Mutating an antibody against an ArsR family regulator

The target was an ArsR family transcriptional regulator from Candidatus Verstraetearchaeota.

Target sequence: MDDKEFSNVAPLDLVILDLLRKKDGSLKDNELFEMLKTMIKDISYSKLNKALMKLELRGKINVSSLKKERLITLKSKEA

Starting antibody Fv, numbered sequentially along each chain: VH: QVQLQQSAAELARPGASVKMSCKASGYTFTYFDMHWVKQRPGQGLEWIGYIEIENGNTEYNQNFKDKTTLTADKSSSTAYMQLNSLTSEDSAVYYCARDRFAVPFSYWGQGTLVTVSA VL: DIVLTQSPASLAVSLGQRATISCRASESVSDDGINLLNWFQQTPGQPPKLLIYGGSRLASGVPARFSGSGSGTDFSLNIHPMEEDDTAMYFCQQSLSSPYTFGGGTKLEIK

Predicted starting complex, target first:
């Protein structure tokens, strides 16, 4: 058993959700990436995309196109 | 609008090497990994590996680790796969594929046929 | 490696009827309540086309007559009603852990 199993469980997904909450529920992917670079040593778009895929599948976020960028929003059922 | 244009079919002898290309257009090349998939005629699909375009890091299926080298040229928006020490088992169609946002393997190239014959 | 076993290997279905293709994984392809299991369609001479991701989510532009279900190790692709254009090979694929393995494929035909 190696560090990857323990270190990968919570931080990135939870950090993304926390940052989205702090930014009024939405962020562009480049804004999110720049914030993550200050917090996580080895962040990459590959890791970000994998985390976003899992969060979207869990119904926590929506990822949509905005010109040449992606807009990431917290998913809500409220009117 | 997203396109992955692969290089032409290759005919090679056993023991040789081939290097094929996958030219990307219609998106920011460095934002997405490029995956490669093998399909022998009339058979299933086998994942080869991917390259993180941004930093050049690679991950390989262990069956292809000593067979293949994945690279990319950011300036030409082109990913490459080199196959070494070719045998008849390497005769196949090779695809490049990219994710669409959080949706896996949404875009595929048209494939490059490699034929290895003595 | 996670082995994906598809059944049947070949299936013939009358127009308008239901086709069901199974994919069984050698270990769970679920992670924290999500299924990392995808389905692809491939017609001869064409690259694979994504149909279903996340076990049950329709890819963009895929008709609603395609559906996916299952969790853990057991998954199904359903096509109802069967149409002529659905004659193809179908593959499941797991994206939970490297290497991202594919099932052996199911050939689906009319009749």
């Amino acid at each position: 058993m190696d560090d990857k199993e323990f270190s990968n469980v919570a931080p990135l997904d939870l950090v993304i959700l926390d940052l989205l909450r702090k930014k009024d529920g939405s962020l562009k992917d480049n804004e999110l990436f720049e914030m993550l670079k200050t917090m996580i040593k080895d962040i990459s778009y590959s890791k970000l995309n994998k985390a976003l895929m899992k969060l979207e599948l869990r119904g926590k976020i929506n990822v949509s196109s905005l010109k040449k960028e992606r807009l990431i929003t917290l998913k809500s059922k409220e009117a | 609008q997203v396109q992955l244009q692969q290089s032409a079919a290759e005919l090679a002898r056993p023991g040789a090497s081939v290097k094929m290309s996958c030219k990307a257009s219609g998106y920011t090349f460095t934002y997405f990994d490029m995956h490669w998939v093998k399909q022998r005629p009339g058979q299933g699909l086998e994942w080869i590996g991917y390259i993180e375009i941004e930093n050049g890091n690679t991950e390989y299926n262990q069956n292809f680790k000593d067979k293949t080298t994945l690279t990319a040229d950011k300036s030409s928006s082109t990913a490459y796969m080199q196959l070494n020490s070719l045998t008849s088992e390497d005769s196949a169609v090779y695809y490049c594929a990219r994710d669409r946002f959080a949706v896996p393997f949404s875009y595929w190239g048209q494939g490059t046929l490699v034929t290895v014959s003595a | 490696d996670i082995v994906l076993t598809q059944s049947p290997a070949s299936l013939a279905v009358s127009l308008g009827q239901r086709a069901t293709i199974s994919c069984r994984a050698s270990e769970s392809v679920s992670d924290d309540g999500i299924n990392l299991l995808n389905w692809f369609q491939q017609t001869p001479g064409q690259p694979p086309k994504l149909l279903i991701y996340g076990g049950s989510r329709l890819a963009s532009g895929v008709p609603a007559r395609f559906s996916g279900s299952g969790s853990g190790t057991d998954f199904s692709l359903n096509i109802h009603p069967m149409e002529e254009d659905d004659t193809a090979m179908y593959f499941c694929q797991q994206s939970l852990s490297s290497p991202y393995t594919f099932g052996g494929g199911t050939k689906l035909e009319i009749k």

All structures and binding outcomes here came from prediction, not from measurement.

1. The first variant changed H:alanine 102 to leucine in CDR-H3 (H: and L: mark the antibody's heavy and light chains; target residues have no prefix). Predicted recognition of the target was poorer than in the starting design. H:Ala102 had rested against Met53 on a target helix, and with leucine the antibody could not be placed reliably. There may have been room for only a small side chain. The starting sequence remained the working design.

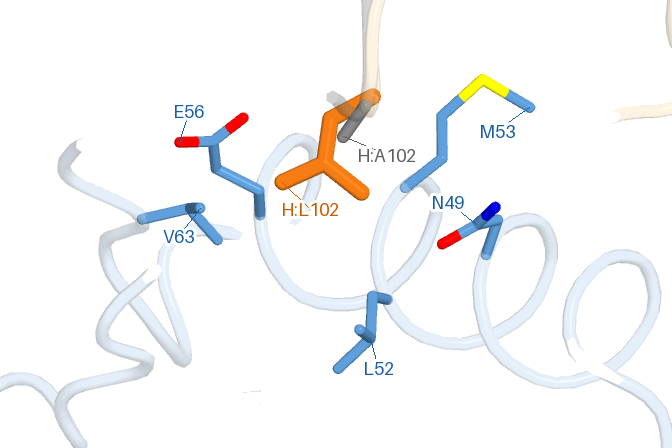
H:alanine 102 to leucine, with the old side chain in gray, the new one in orange, and target residues including Leu52, Met53 and Glu56 in blue. Only one of the repeated predictions is pictured each time, with dashes for its possible hydrogen bonds; some don't hold up in repeat predictions, and the text doesn't count them.

2. Mutating H:phenylalanine 101 to leucine, next door in CDR-H3, was predicted to be detrimental to binding. The aromatic ring had lain against Val63, Ser65 and Arg70 on the target's strands. Leucine gave no dependable complex, suggesting that hydrophobic character alone could not replace the ring.

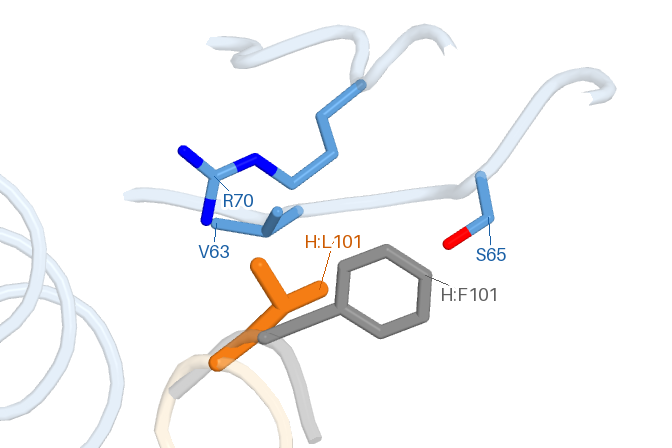
H:phenylalanine 101 to leucine, beside Val63, Ser65 and Arg70.

3. This variant combined L:isoleucine 34 to tyrosine in CDR-L1 with L:arginine 57 to lysine in CDR-L2. Modeling suggested looser binding than in the working design. L:Ile34 had nestled against Lys54, Leu57 and Arg58, while L:Arg57 had touched Leu57 and hydrogen bonded to the backbone of Glu56 and Leu57. The new arrangement was too uncertain to read, and this variant alone could not assign the loss to either mutation.

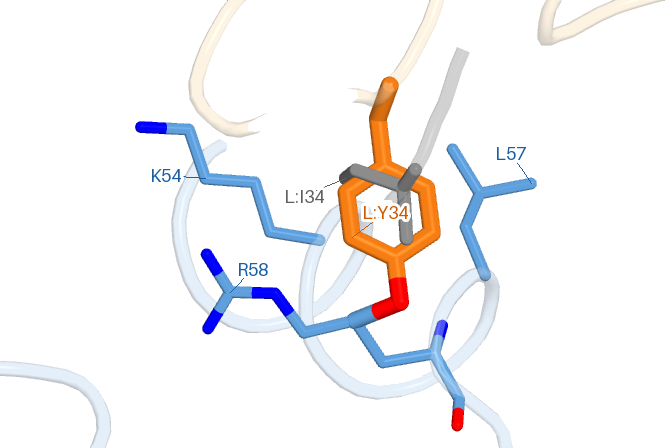
L:isoleucine 34 to tyrosine, with Lys54, Leu57 and Arg58.

4. With H:phenylalanine 101 changed to valine, computed recognition was poorer than in the working design. No trustworthy binding geometry emerged. Short, branched valine probably could not cover Val63, Ser65 and Arg70 as the ring had, and it offered no polar group in exchange.

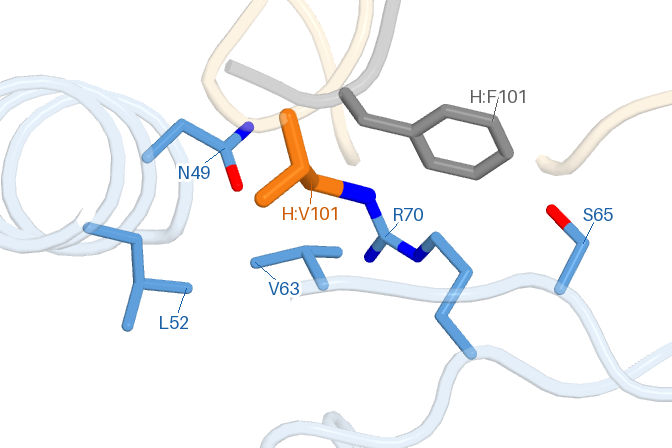
H:phenylalanine 101 to valine, among target residues including Val63, Ser65 and Arg70.

5. On its own, L:isoleucine 34 to tyrosine was detrimental to predicted binding. The antibody's placement was again uncertain, so this mutation was harmful even with L:Arg57 intact. A large ring may have fitted badly where isoleucine met Lys54, Leu57 and Arg58.

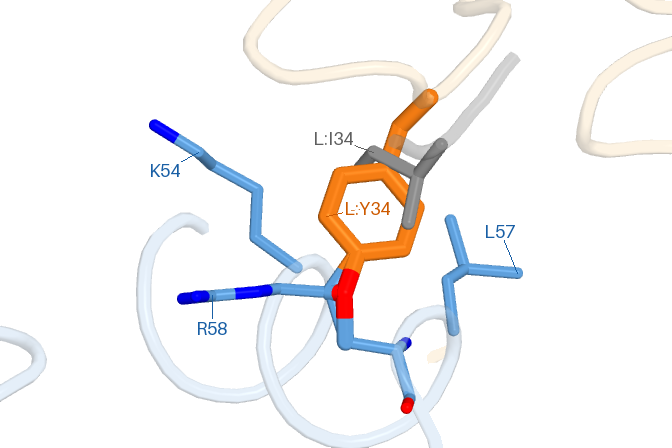
L:isoleucine 34 to tyrosine, near Lys54, Leu57 and Arg58.

6. The model suggested that L:isoleucine 34 to aspartate loosened binding. A negative charge might seem suited to Lys54 and Arg58, but no convincing complex formed. Isoleucine's nonpolar contact with Leu57 and the long stems of those basic residues was probably worth more. The working design was still the starting sequence.

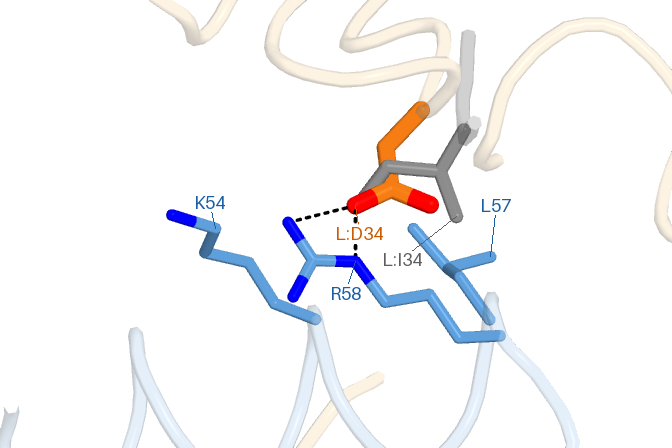
L:isoleucine 34 to aspartate, with Lys54, Leu57 and Arg58.

7. In the H:phenylalanine 101 to asparagine variant, predicted recognition improved over the working design. Of the ring's former partners, asparagine kept only Val63. Nearby, H:Ala102 gained contact with Glu56, and H:Pro104 lost contact with Met53. These shifts did not clearly explain the gain, though a compact amide may have suited this partly polar surface better than the hydrophobic residues did. H:Asn101 was carried forward.

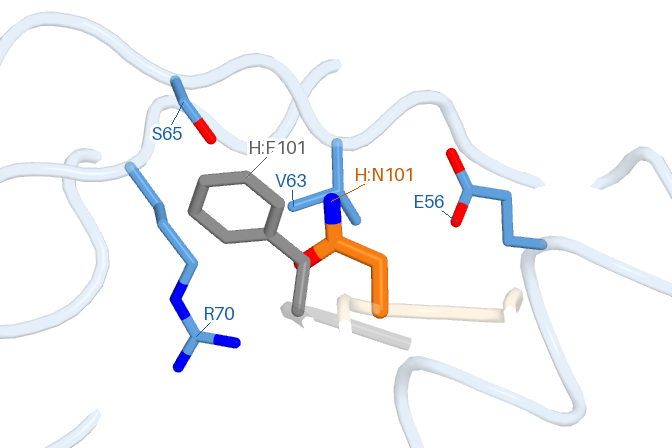
H:phenylalanine 101 to asparagine, with Glu56, Val63, Ser65 and Arg70.

8. Changing H:glutamate 54 to aspartate in CDR-H2 together with L:aspartate 32 to tyrosine in CDR-L1 was about neutral for predicted binding. The shorter H:Asp54 still touched Tyr45 but lost the hydrogen bond to its backbone. L:Tyr32 only grazed Arg58, where aspartate had made a salt bridge and a backbone hydrogen bond. Those polar links appeared dispensable, unless the mutations had offsetting effects. Neither was kept.

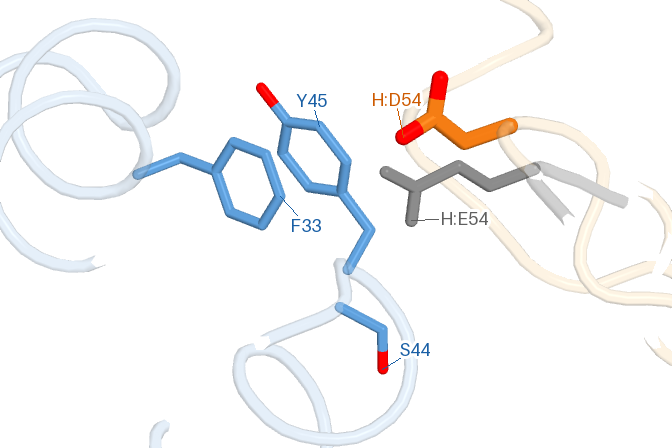
H:glutamate 54 to aspartate, beside Phe33, Ser44 and Tyr45.

9. The modeled complex suggested that H:tyrosine 27 to glutamine, in CDR-H1, tightened binding greatly. Tyrosine had merely brushed Lys68, and glutamine made no lasting contact of its own. Elsewhere, H:Tyr31 gained contact with Glu69, H:Ala102 reached Val63, and the backbone of H:Asn101 hydrogen bonded to Arg70, although H:Glu54 lost its bond to the Tyr45 backbone. Replacing the ring may have let the heavy chain settle against the target's strands. This became the working design.

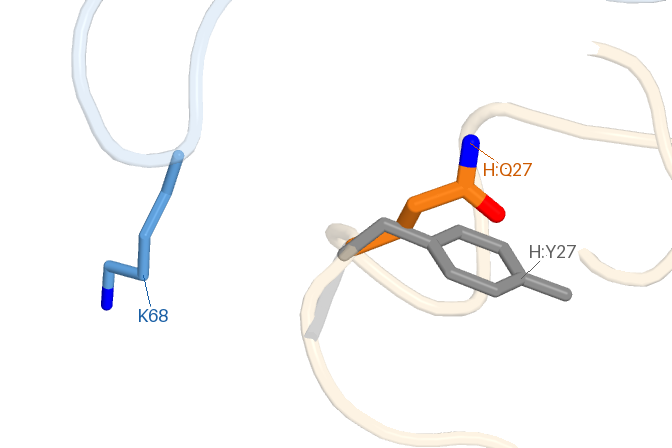
H:tyrosine 27 to glutamine, near Lys68.

10. When H:asparagine 101 was mutated to serine, predicted recognition fell below that of the working design. Serine preserved the hydrogen bonds that asparagine was by then making to Ser65 and Arg70, but not its packing against Val63 and Ser64. H:Tyr31 also lost packing with Glu69, as did L:Leu36 with Met53. Serine was probably too small to fill the site, and asparagine stayed.

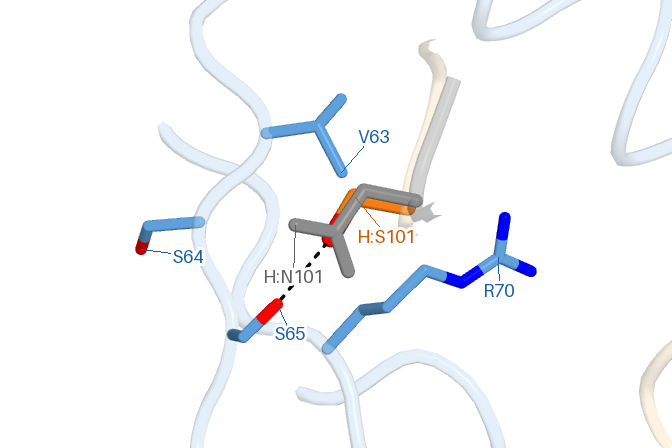
H:asparagine 101 to serine, with Val63, Ser64, Ser65 and Arg70.

11. Pairing L:isoleucine 34 to leucine with L:serine 95 to glutamine, the latter in CDR-L3, was predicted to be beneficial. Leucine kept the contacts with Lys54, Leu57 and Arg58, and glutamine lightly touched Met53, where serine had had no stable partner. H:Gln27 gained a hydrogen bond to the Glu69 backbone, and H:Ala102 reached Leu52. In exchange, hydrogen bonds from H:Tyr50 to Lys50 and from the L:Asp31 backbone to Arg58 disappeared, along with the packing of H:Asn101 against Arg70. Neither mutation could be credited alone, and both entered the working design.

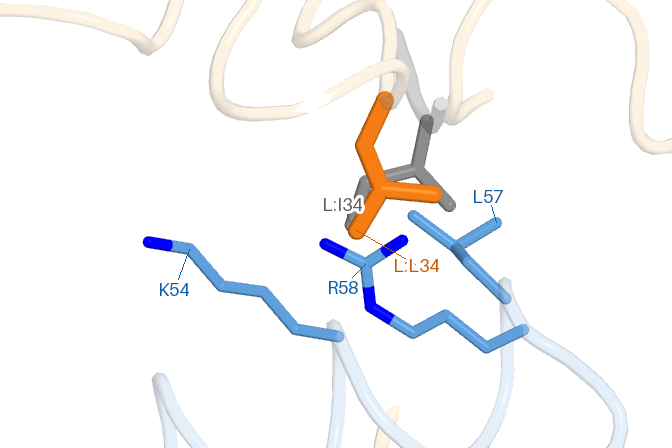
L:isoleucine 34 to leucine, beside Lys54, Leu57 and Arg58.

12. This variant changed H:glutamate 52 to aspartate in CDR-H2 and H:proline 104 to leucine in CDR-H3. The model pointed to much looser binding. In the working design, H:Glu52 touched Ser46 and H:Pro104 was back against Met53, but neither replacement held a contact. Hydrogen bonds from H:Gln27, H:Thr28 and H:Tyr31 to the Lys68–Glu69 stretch were lost too. New contacts, including a salt bridge from H:Arg100 to Glu56, apparently did not compensate. The two mutations' effects could not be separated, and both were dropped.

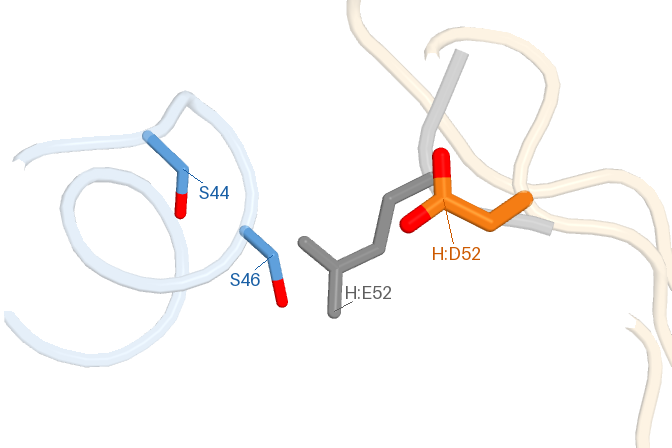
H:glutamate 52 to aspartate, near Ser44 and Ser46.

13. With H:tyrosine 50 to leucine and H:glutamate 54 to tryptophan, both in CDR-H2, computed recognition roughly equaled that of the working design. Leucine gave up tyrosine's faint contact with Ser46 and Lys50. Tryptophan kept glutamate's partners, Phe33 and Tyr45, and spread onto Lys37 and Ser44. A gain at one site may have canceled a loss at the other, or neither mattered much. The working design was unchanged.

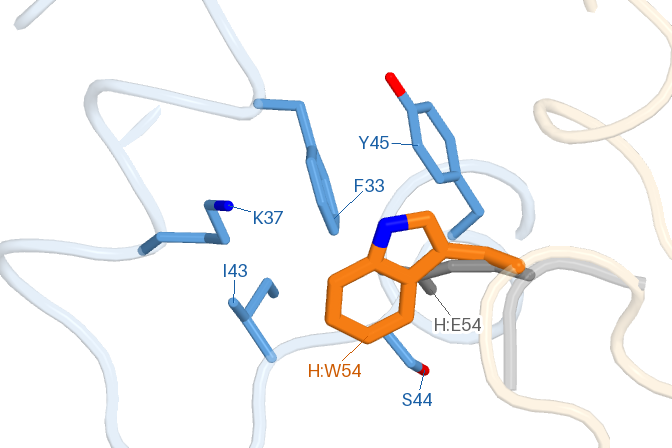
H:glutamate 54 to tryptophan, with Phe33, Lys37, Ile43, Ser44 and Tyr45.

14. Mutating H:glutamine 27 to tyrosine, the original residue, was strongly detrimental to predicted binding. Glutamine had been hydrogen bonding to Ser65 and the Glu69 backbone, whereas tyrosine only skimmed Lys68. H:Tyr31 came away from Glu69 and H:Glu54 from Phe33, though H:Ala102 regained Met53. The reversal supported the idea that a slender amide here helped seat CDR-H1, and glutamine was retained.

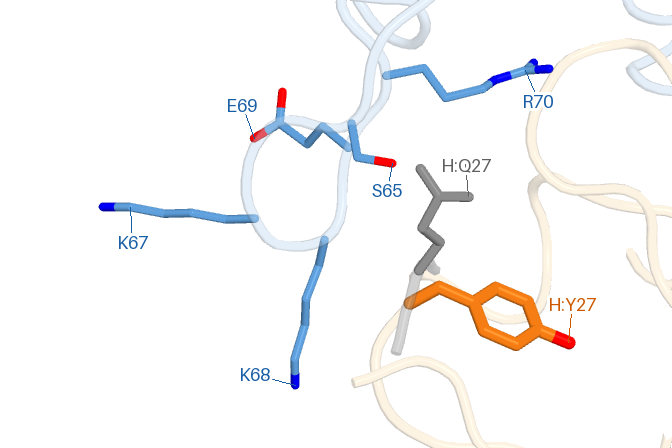
H:glutamine 27 to tyrosine, with Ser65, Lys67, Lys68, Glu69 and Arg70.

15. Modeling suggested that H:asparagine 101 to arginine loosened binding relative to the working design. Arginine kept the same packing with Val63 and Ser64 and the hydrogen bonds to Ser65 and Arg70, so local contacts did not explain the result. Farther off, H:Gln27 lost its bond to the Glu69 backbone and H:Glu54 lost Phe33. Extra bulk or positive charge near Arg70 may have shifted the fit. The mutation was not kept.

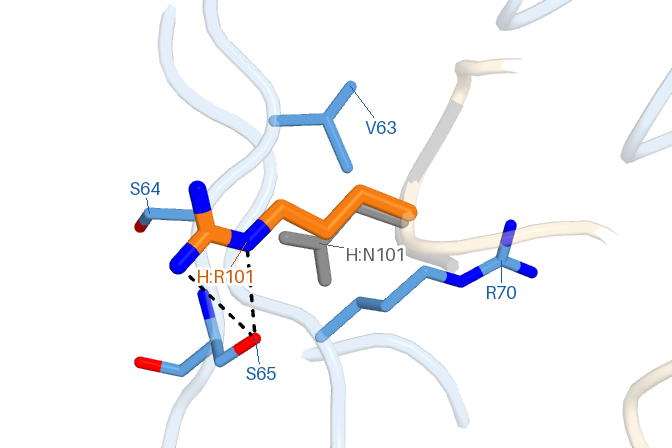
H:asparagine 101 to arginine, with Val63, Ser64, Ser65 and Arg70.

The best design overall was variant 11, which carried H:tyrosine 27 to glutamine, H:phenylalanine 101 to asparagine, L:isoleucine 34 to leucine and L:serine 95 to glutamine. It was predicted to bind far better than the starting antibody, and its interface was modeled with confidence.

Final sequence: VH: QVQLQQSAAELARPGASVKMSCKASGQTFTYFDMHWVKQRPGQGLEWIGYIEIENGNTEYNQNFKDKTTLTADKSSSTAYMQLNSLTSEDSAVYYCARDRNAVPFSYWGQGTLVTVSA VL: DIVLTQSPASLAVSLGQRATISCRASESVSDDGLNLLNWFQQTPGQPPKLLIYGGSRLASGVPARFSGSGSGTDFSLNIHPMEEDDTAMYFCQQQLSSPYTFGGGTKLEIK

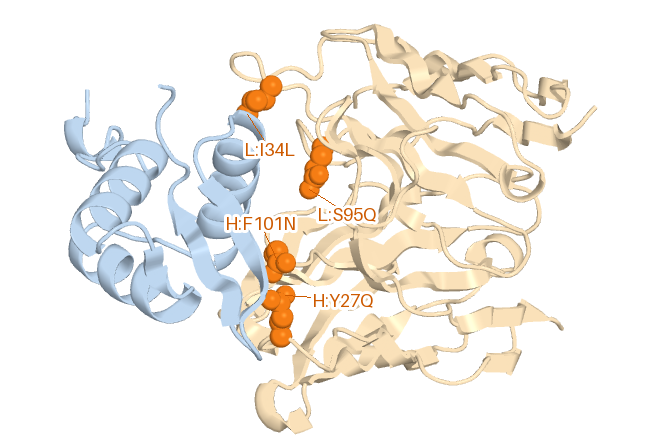
The whole final complex, with the target in pale blue, the antibody in pale orange, and side chains that differ from the start as orange spheres.

Along the target's strands, the predictions favored modestly sized, neutral amides. H:Gln27, the source of the largest gain, ended up hydrogen bonded to Ser65 and the Glu69 backbone, with H:Thr28 and H:Tyr31 engaging Lys68 and Glu69 alongside it. H:Asn101 combined packing against Val63 and Ser64 with hydrogen bonds to Ser65 and Arg70.

On the helical surface, they favored a small H:Ala102 near Leu52 and Glu56, and an aliphatic leucine or isoleucine at L:34 against Lys54, Leu57 and Arg58. Around that patch, L:Asp31, L:Asp32 and L:Arg57 paired with the opposite charges of Lys54, Arg58 and Glu56, though none was tested alone. H:54 and L:32 appeared more tolerant, judging only from paired mutations.

The predictions argued against tyrosine at H:27, leucine at H:102, tyrosine or aspartate at L:34, and the combination of H:Asp52 with H:Leu104. At H:101, they preferred asparagine to the hydrophobic residues tried, to the smaller serine and to the larger, charged arginine.